User: Here are the two chains, numbered sequentially from the first residue shown.
Target, UPF0248 protein D1868_05840 from Sulfolobales: MRIRDVINRVLWSEEEKSKFILVIRDRAKGSSEIPFERIERVDNTYIYLKDTEDVIPLHRVIEIRKEGKLYWSRYAHIK
Starting nanobody: EVQLQESGGGLVQAGGSLRLSCAASGSLSRYWEYGWYRQAPGKQREVVAVILDDGTTYYVDSVKGRFTISRDNAKNTVYLQMNSLKPEDTAVYYCNVKDWDDPDLSEWGKGTLVTVSS
What does the site on the target look like?

Advisor: It is a mostly basic surface with a few greasy spots. Strands supply Arg25, Asp26 and Ile62, and a helix supplies His59 and Arg60. Loops add Arg27, Thr45, Tyr46, Pro57 and Arg74, and the C-terminal end adds Tyr75, His77, Ile78 and Lys79. The structures are computed, and every shift in binding is a prediction, not a measurement. The starting nanobody has no reliable modelled placement, so its contacts can't be listed residue by residue.

User: Start with CDR2. What happens with Asp53Asn, which keeps the size but drops the negative charge?

Advisor: Asp53's contacts in the starting design are unknown, for want of a dependable pose. Predicted binding is unchanged, so the baseline stays as it is. The asparagine candidate has no trustworthy pose either, so this result can't show whether the charge matters.

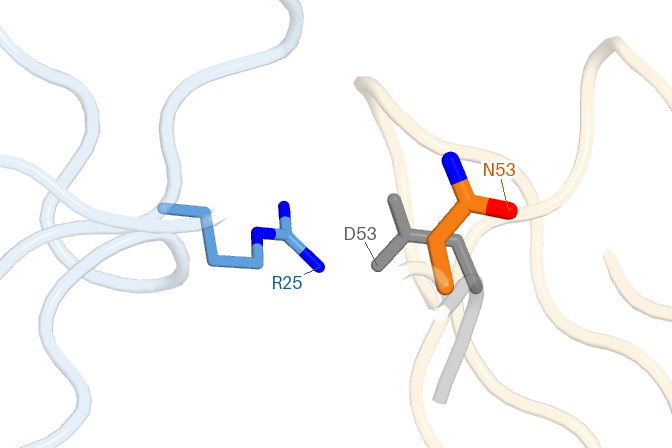
Asp53Asn in CDR2, with the old side chain in gray, the new one in orange and the target's Arg25 in blue. Dashes in these pictures mark polar contacts in a single prediction; the text follows the consensus of the predictions, so the two can differ.

User: Now CDR3. What does Trp100Glu do, trading a large aromatic ring for an acid?

Advisor: Trp100's partners are equally uncertain at this stage. The replacement is predicted to diminish binding, and the baseline keeps its tryptophan. Glu100 has no clear placement. A plausible reading is that a charge that could attract the site's arginines does not make up for losing a broad aromatic surface.

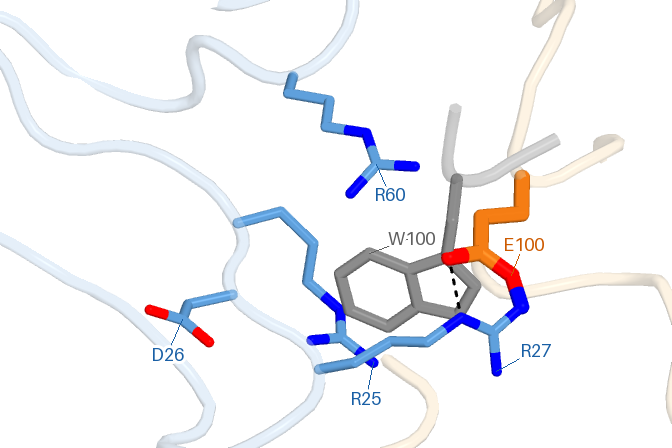
Trp100Glu in CDR3, drawn with the target's Arg25, Asp26, Arg27 and Arg60.

User: And next door, Asp101Leu?

Advisor: No contact can be assigned to Asp101 in the baseline. This candidate is a poorer predicted binder and is not carried forward. Leu101 can't be placed with confidence, so the contacts don't explain the drop. Losing a negative charge near a basic surface may contribute.

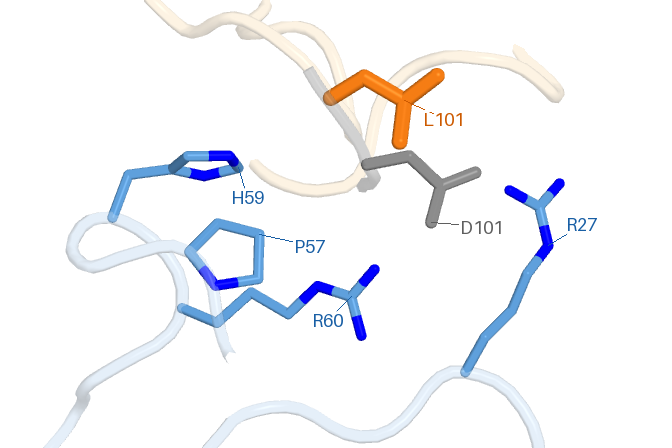
Asp101Leu in CDR3, drawn with the target's Arg27, Pro57, His59 and Arg60.

User: Back in CDR2, what about Tyr58Leu, which removes a ring and a hydroxyl?

Advisor: Tyr58's contacts are also unresolved. The replacement is predicted to boost binding by a large margin, and it becomes the new baseline. The complex now has a usable pose, in which Leu58 lies against the target's Tyr75, Ile78 and Lys79. Leucine probably suits this patch because it is compact and greasy, as Ile78 is.

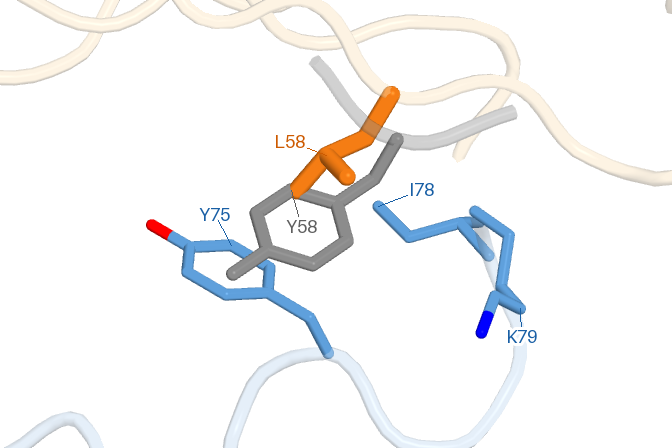
Tyr58Leu in CDR2, drawn with the target's Tyr75, Ile78 and Lys79.

User: With a pose to look at, what does CDR1 residue Trp32 touch, and what does Trp32Phe change?

Advisor: Trp32 covers the target's Arg25, Arg60 and Ile62. With phenylalanine, predicted binding is reduced, so Trp32 stays. Phe32 still meets Arg25 and Arg60 and reaches His59, but it loses Ile62. Elsewhere, binder Lys98 no longer rests on Arg74, and Trp100 loses its backbone hydrogen bond to Arg60. The smaller ring likely covers this part of the site less well.

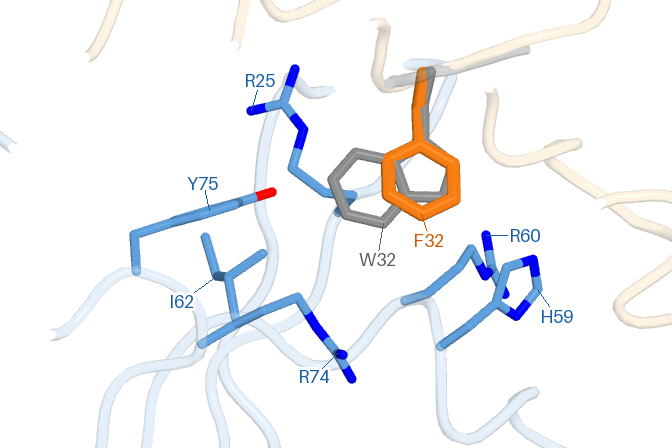
Trp32Phe in CDR1, drawn with the target's Arg25, His59, Arg60, Ile62, Arg74 and Tyr75.

User: Asp99Glu keeps the charge and adds length. How does it fare?

Advisor: Asp99 contacts the target through its backbone, which hydrogen-bonds to His59. The glutamate candidate ranks far worse, and the baseline is retained. Its pose is unreliable, so the fate of that bond is unclear. Since charge is conserved, the extra length is the likelier problem, perhaps by disturbing the loop.

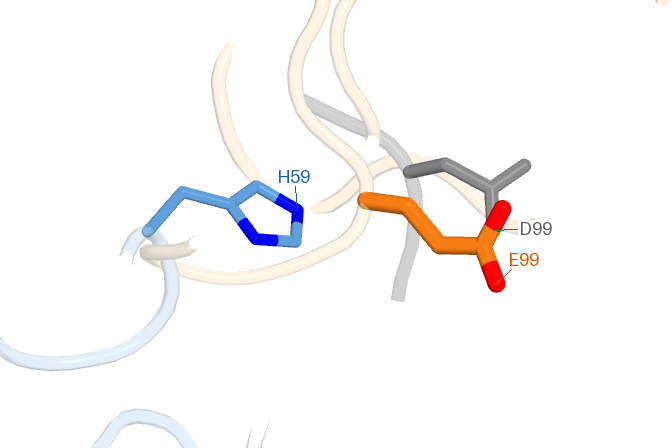
Asp99Glu in CDR3, with the variant laid onto the earlier design's pose beside the target's His59.

User: Further along CDR3, what does Pro103 do, and what follows from Pro103Val?

Advisor: Pro103 sits against the target's Thr45, Tyr46 and His59. Valine there makes a poorer predicted binder, so proline remains in the baseline. Val103 keeps only the contact with Tyr46. Its differently shaped side chain seems to fill this spot less fully.

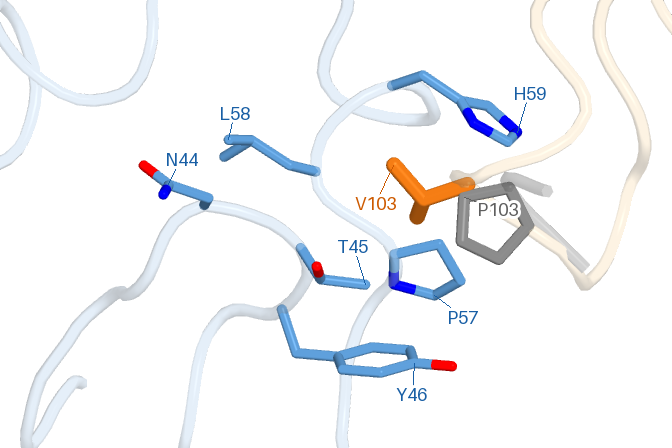
Pro103Val in CDR3, drawn with the target's Asn44, Thr45, Tyr46, Pro57, Leu58 and His59.

User: Leu58 is in the baseline now. Does Leu58Ile, with the same atoms branched differently, behave the same way?

Advisor: Leu58 touches Tyr75, Ile78 and Lys79. The isoleucine candidate ranks far worse and is set aside. Ile58 reaches the same three residues, but neighbouring Val50 loses its contact with Ile78, while Leu52 gains one with Arg25. Greasiness is about equal, so the inference is that side-chain shape matters here.

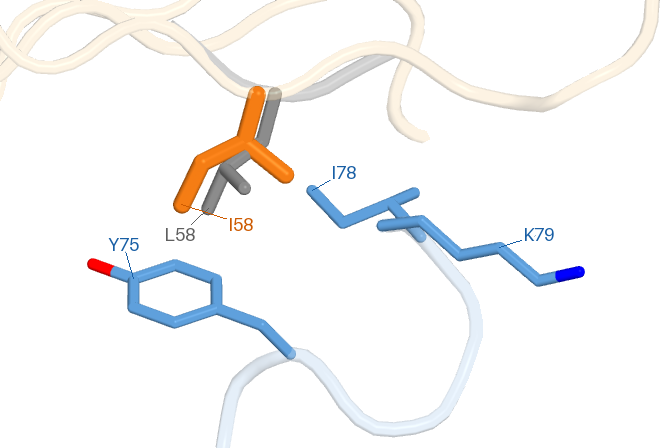
Leu58Ile in CDR2, drawn with the target's Tyr75, Ile78 and Lys79.

User: Glu33 in CDR1 is acidic. What if it becomes greasy, as Glu33Met?

Advisor: Glu33 hydrogen-bonds to the target's Tyr75 and also lies against it. Predicted binding is strongly reduced by methionine, and Glu33 stays. The candidate has no dependable pose, so no contact can be claimed for Met33. Methionine's side chain can't replace the carboxylate's hydrogen bond, which probably accounts for part of the loss.

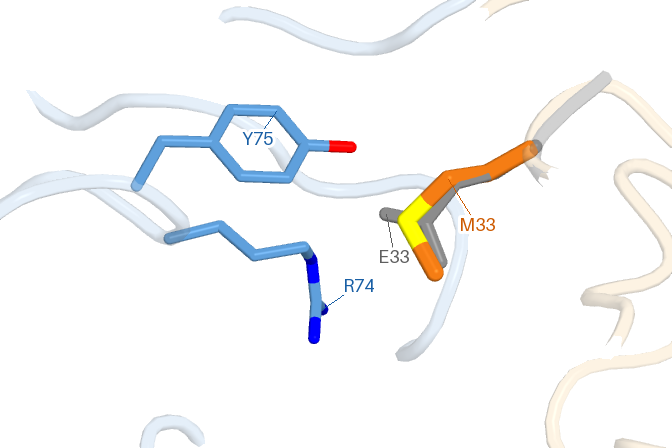
Glu33Met in CDR1, with the variant laid onto the earlier design's pose beside the target's Arg74 and Tyr75.

User: Return to Trp32. Does Trp32Tyr, an aromatic with a hydroxyl, do the job?

Advisor: The tryptophan it replaces spans Arg25, Arg60 and Ile62. Tyrosine is predicted to diminish binding greatly, so the baseline does not change. Tyr32 has no settled position in the model. Like phenylalanine, it offers less aromatic surface than tryptophan, and its hydroxyl evidently doesn't compensate.

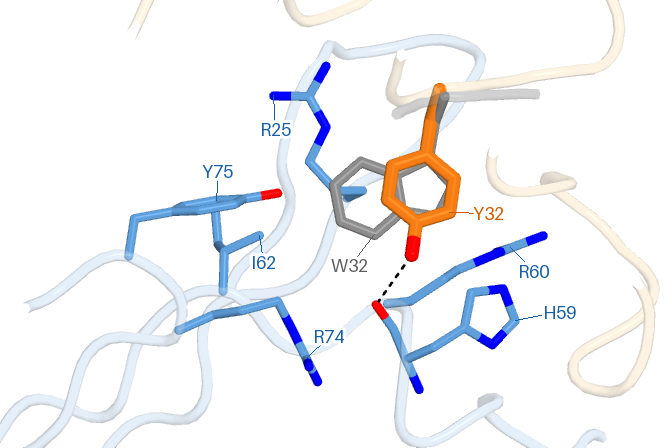
Trp32Tyr in CDR1, drawn with the target's Arg25, His59, Arg60, Ile62, Arg74 and Tyr75.

User: At 58, what about a flat ring without the hydroxyl: Leu58Phe?

Advisor: In the baseline, Leu58 contacts Tyr75, Ile78 and Lys79. Phenylalanine makes a much poorer predicted binder, and leucine is kept. Phe58 still meets Tyr75 and Ile78 but not Lys79, and Lys98 loses its packing against Arg74. The bulkier ring probably fits this patch less neatly than leucine does.

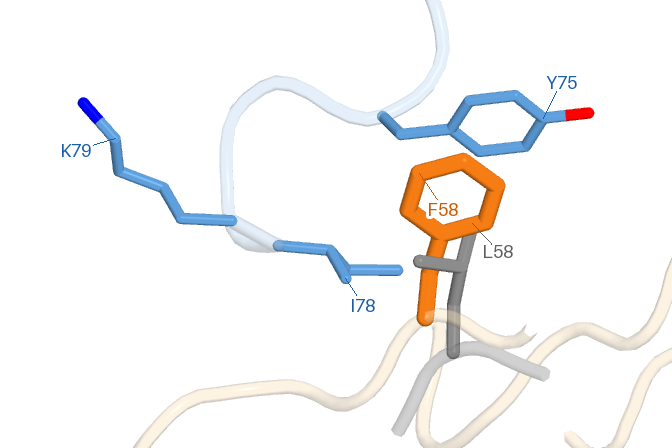
Leu58Phe in CDR2, drawn with the target's Tyr75, Ile78 and Lys79.

User: Trp32Arg would bring a long, charged side chain to CDR1. What is the prediction?

Advisor: Again the residue being lost is the one covering Arg25, Arg60 and Ile62. This candidate ranks far worse, and Trp32 remains. No reliable pose shows where Arg32 goes. A positive charge beside two target arginines should be repelled, and the aromatic surface is gone as well.

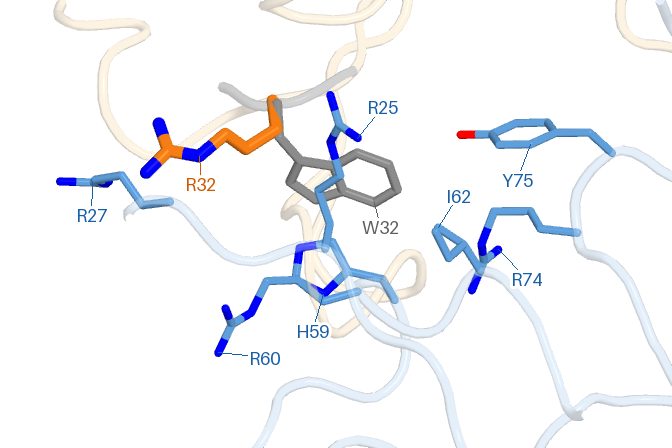
Trp32Arg in CDR1, with the variant laid onto the earlier design's pose near the target's Arg25, Arg27, His59, Arg60, Ile62, Arg74 and Tyr75.

User: And Leu58Pro, which is greasy but rigid?

Advisor: Leucine's contacts with Tyr75, Ile78 and Lys79 are at stake once more. Predicted binding falls by a wide margin, so the replacement is dropped. Pro58 can't be placed confidently. Proline is shorter in reach and restricts the backbone, either of which could upset this stretch of CDR2.

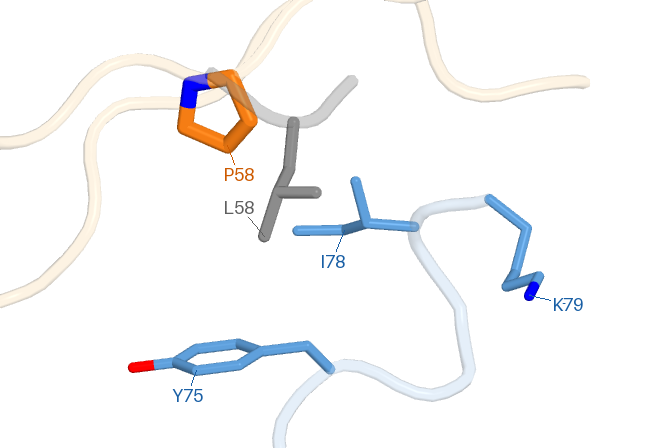
Leu58Pro in CDR2, drawn with the target's Tyr75, Ile78 and Lys79.

User: Asp53 now has a modelled partner, presumably. What is it, and what does Asp53Glu do?

Advisor: Asp53 forms a salt bridge with the target's Arg25. Glutamate is predicted to diminish binding by a large amount, and the baseline keeps aspartate. Glu53 has no firm pose, so the salt bridge can't be confirmed. The charge is unchanged, which points to the added length as a likely cause.

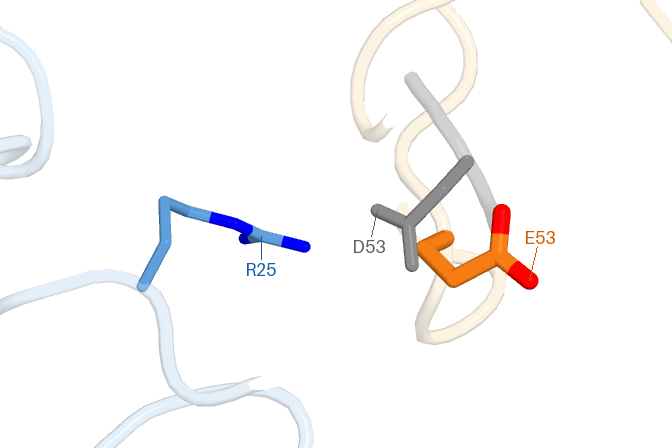
Asp53Glu in CDR2, drawn with the target's Arg25.

User: Next to that patch, what about Val50Thr, a similar shape but more polar?

Advisor: Val50 packs against the target's Tyr75 and Ile78. With threonine, the candidate is a far poorer predicted binder, so Val50 is retained. The model gives Thr50 no trustworthy placement. Because the two side chains are close in size, the likely cost is putting a polar hydroxyl where a greasy surface is favored.

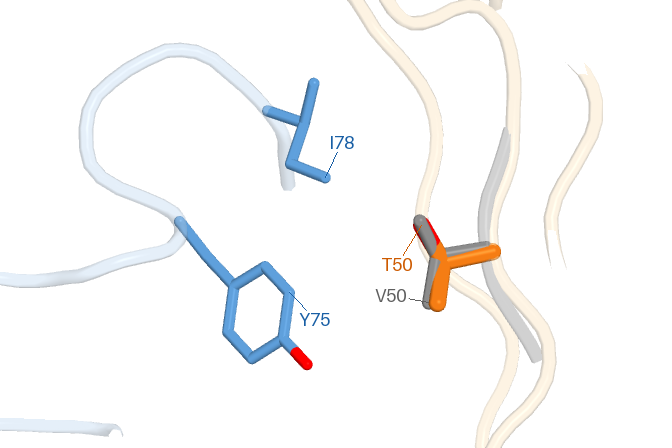
Val50Thr in CDR2, with the variant laid onto the earlier design's pose beside the target's Tyr75 and Ile78.

User: Pro103 is still in place. What if its side chain is removed altogether, with Pro103Gly?

Advisor: That gives up a residue resting on Thr45, Tyr46 and His59. Predicted binding is improved, and Gly103 enters the baseline. The packing is replaced by a backbone hydrogen bond from Gly103 to Tyr46. With no side chain in the way, the loop can probably bring its backbone closer, something valine's bulk would hinder.

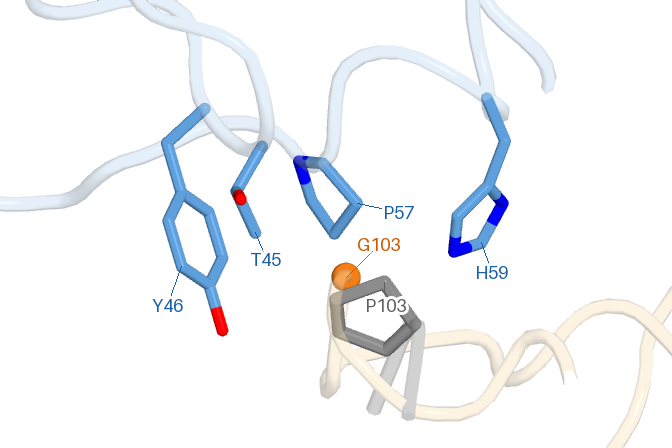
Pro103Gly in CDR3, drawn with the target's Thr45, Tyr46, Pro57 and His59.

User: Two residues on, what does Leu105Glu do?

Advisor: Leu105 has no lasting contact with the target. Even so, the glutamate candidate ranks better and becomes the baseline, now carrying Leu58, Gly103 and Glu105. Glu105 makes no steady contact either, so the interface doesn't explain the gain. A negative charge near a basic surface may help at longer range, but that is tentative.

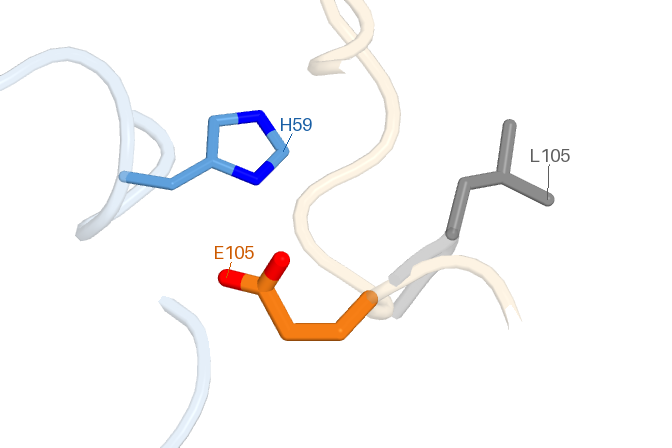
Leu105Glu in CDR3, with the old binder laid onto the new pose near the target's His59.

User: With CDR3 changed, is Leu58Ile worth a second look?

Advisor: Leu58 still holds Tyr75, Ile78 and Lys79 in this baseline. Isoleucine again ranks worse, though the drop is less severe than before, and leucine stays. This time Ile58 loses Lys79, Val50 loses Ile78, and Tyr59's backbone-to-backbone hydrogen bond with Lys79 disappears. The repeated loss supports the idea that leucine's shape suits this spot better.

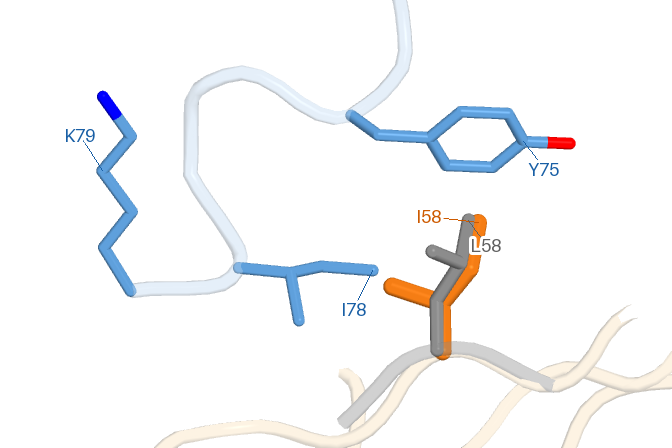
Leu58Ile in CDR2 of the updated baseline, drawn with the target's Tyr75, Ile78 and Lys79.

User: And Val50Ile, which stays greasy and adds a little bulk?

Advisor: Val50 touches Tyr75 and Ile78. The larger side chain is predicted to diminish binding greatly, so valine is kept. Ile50 contacts the same two residues, so the contact pattern doesn't explain the loss. Limited room for the extra bulk is a possible reason.

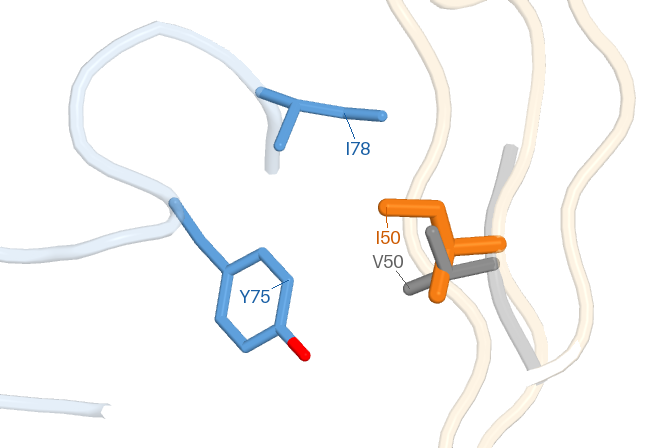
Val50Ile in CDR2, drawn with the target's Tyr75 and Ile78.

User: Which design stands as the overall best?

Advisor: The baseline with Tyr58Leu, Pro103Gly and Leu105Glu. It is predicted to bind far better than the starting nanobody, and its modelled interface is confident. Whether it binds in reality is unknown.
Best design: EVQLQESGGGLVQAGGSLRLSCAASGSLSRYWEYGWYRQAPGKQREVVAVILDDGTTLYVDSVKGRFTISRDNAKNTVYLQMNSLKPEDTAVYYCNVKDWDDGDESEWGKGTLVTVSS

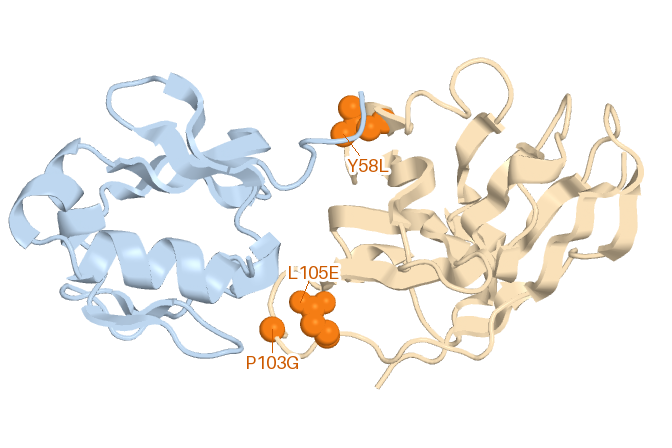
The whole complex, with the target in pale blue, the binder in pale orange, and the side chains at 58, 103 and 105 that differ from the start as orange spheres.

User: So what does this target want from a binder?

Advisor: The predictions favor three things. First, a compact, greasy CDR2 surface against Tyr75 and Ile78: leucine at 58, which also reaches Lys79, and valine at 50. At 58, tyrosine, phenylalanine, isoleucine and proline all do worse; at 50, so do threonine and isoleucine.

Second, they favor broad aromatic cover over the arginines. Trp32 spans Arg25, Arg60 and Ile62, and neither smaller rings nor arginine replace it well. Trp100 lies along Arg25, Asp26, Arg27 and Arg60 in the final model. Its one replacement, glutamate, does worse, though that was judged before a reliable pose existed.

Third, they favor acids of the right length. Glu33 hydrogen-bonds to Tyr75, while Asp53 and Asp54 form salt bridges with Arg25. Lengthening Asp53 to glutamate is costly; asparagine looks neutral, but only in the unresolved starting design. Asp99 also resists lengthening, although its modelled contact with His59 comes from the backbone.

At 103, glycine is preferred to proline or valine, in keeping with a close backbone contact to Tyr46. Glutamate at 105 helps for reasons the contacts don't show. The things to avoid are added positive charge beside the arginines, polar groups in the greasy patch, and the assumption that a similar residue will fit equally well.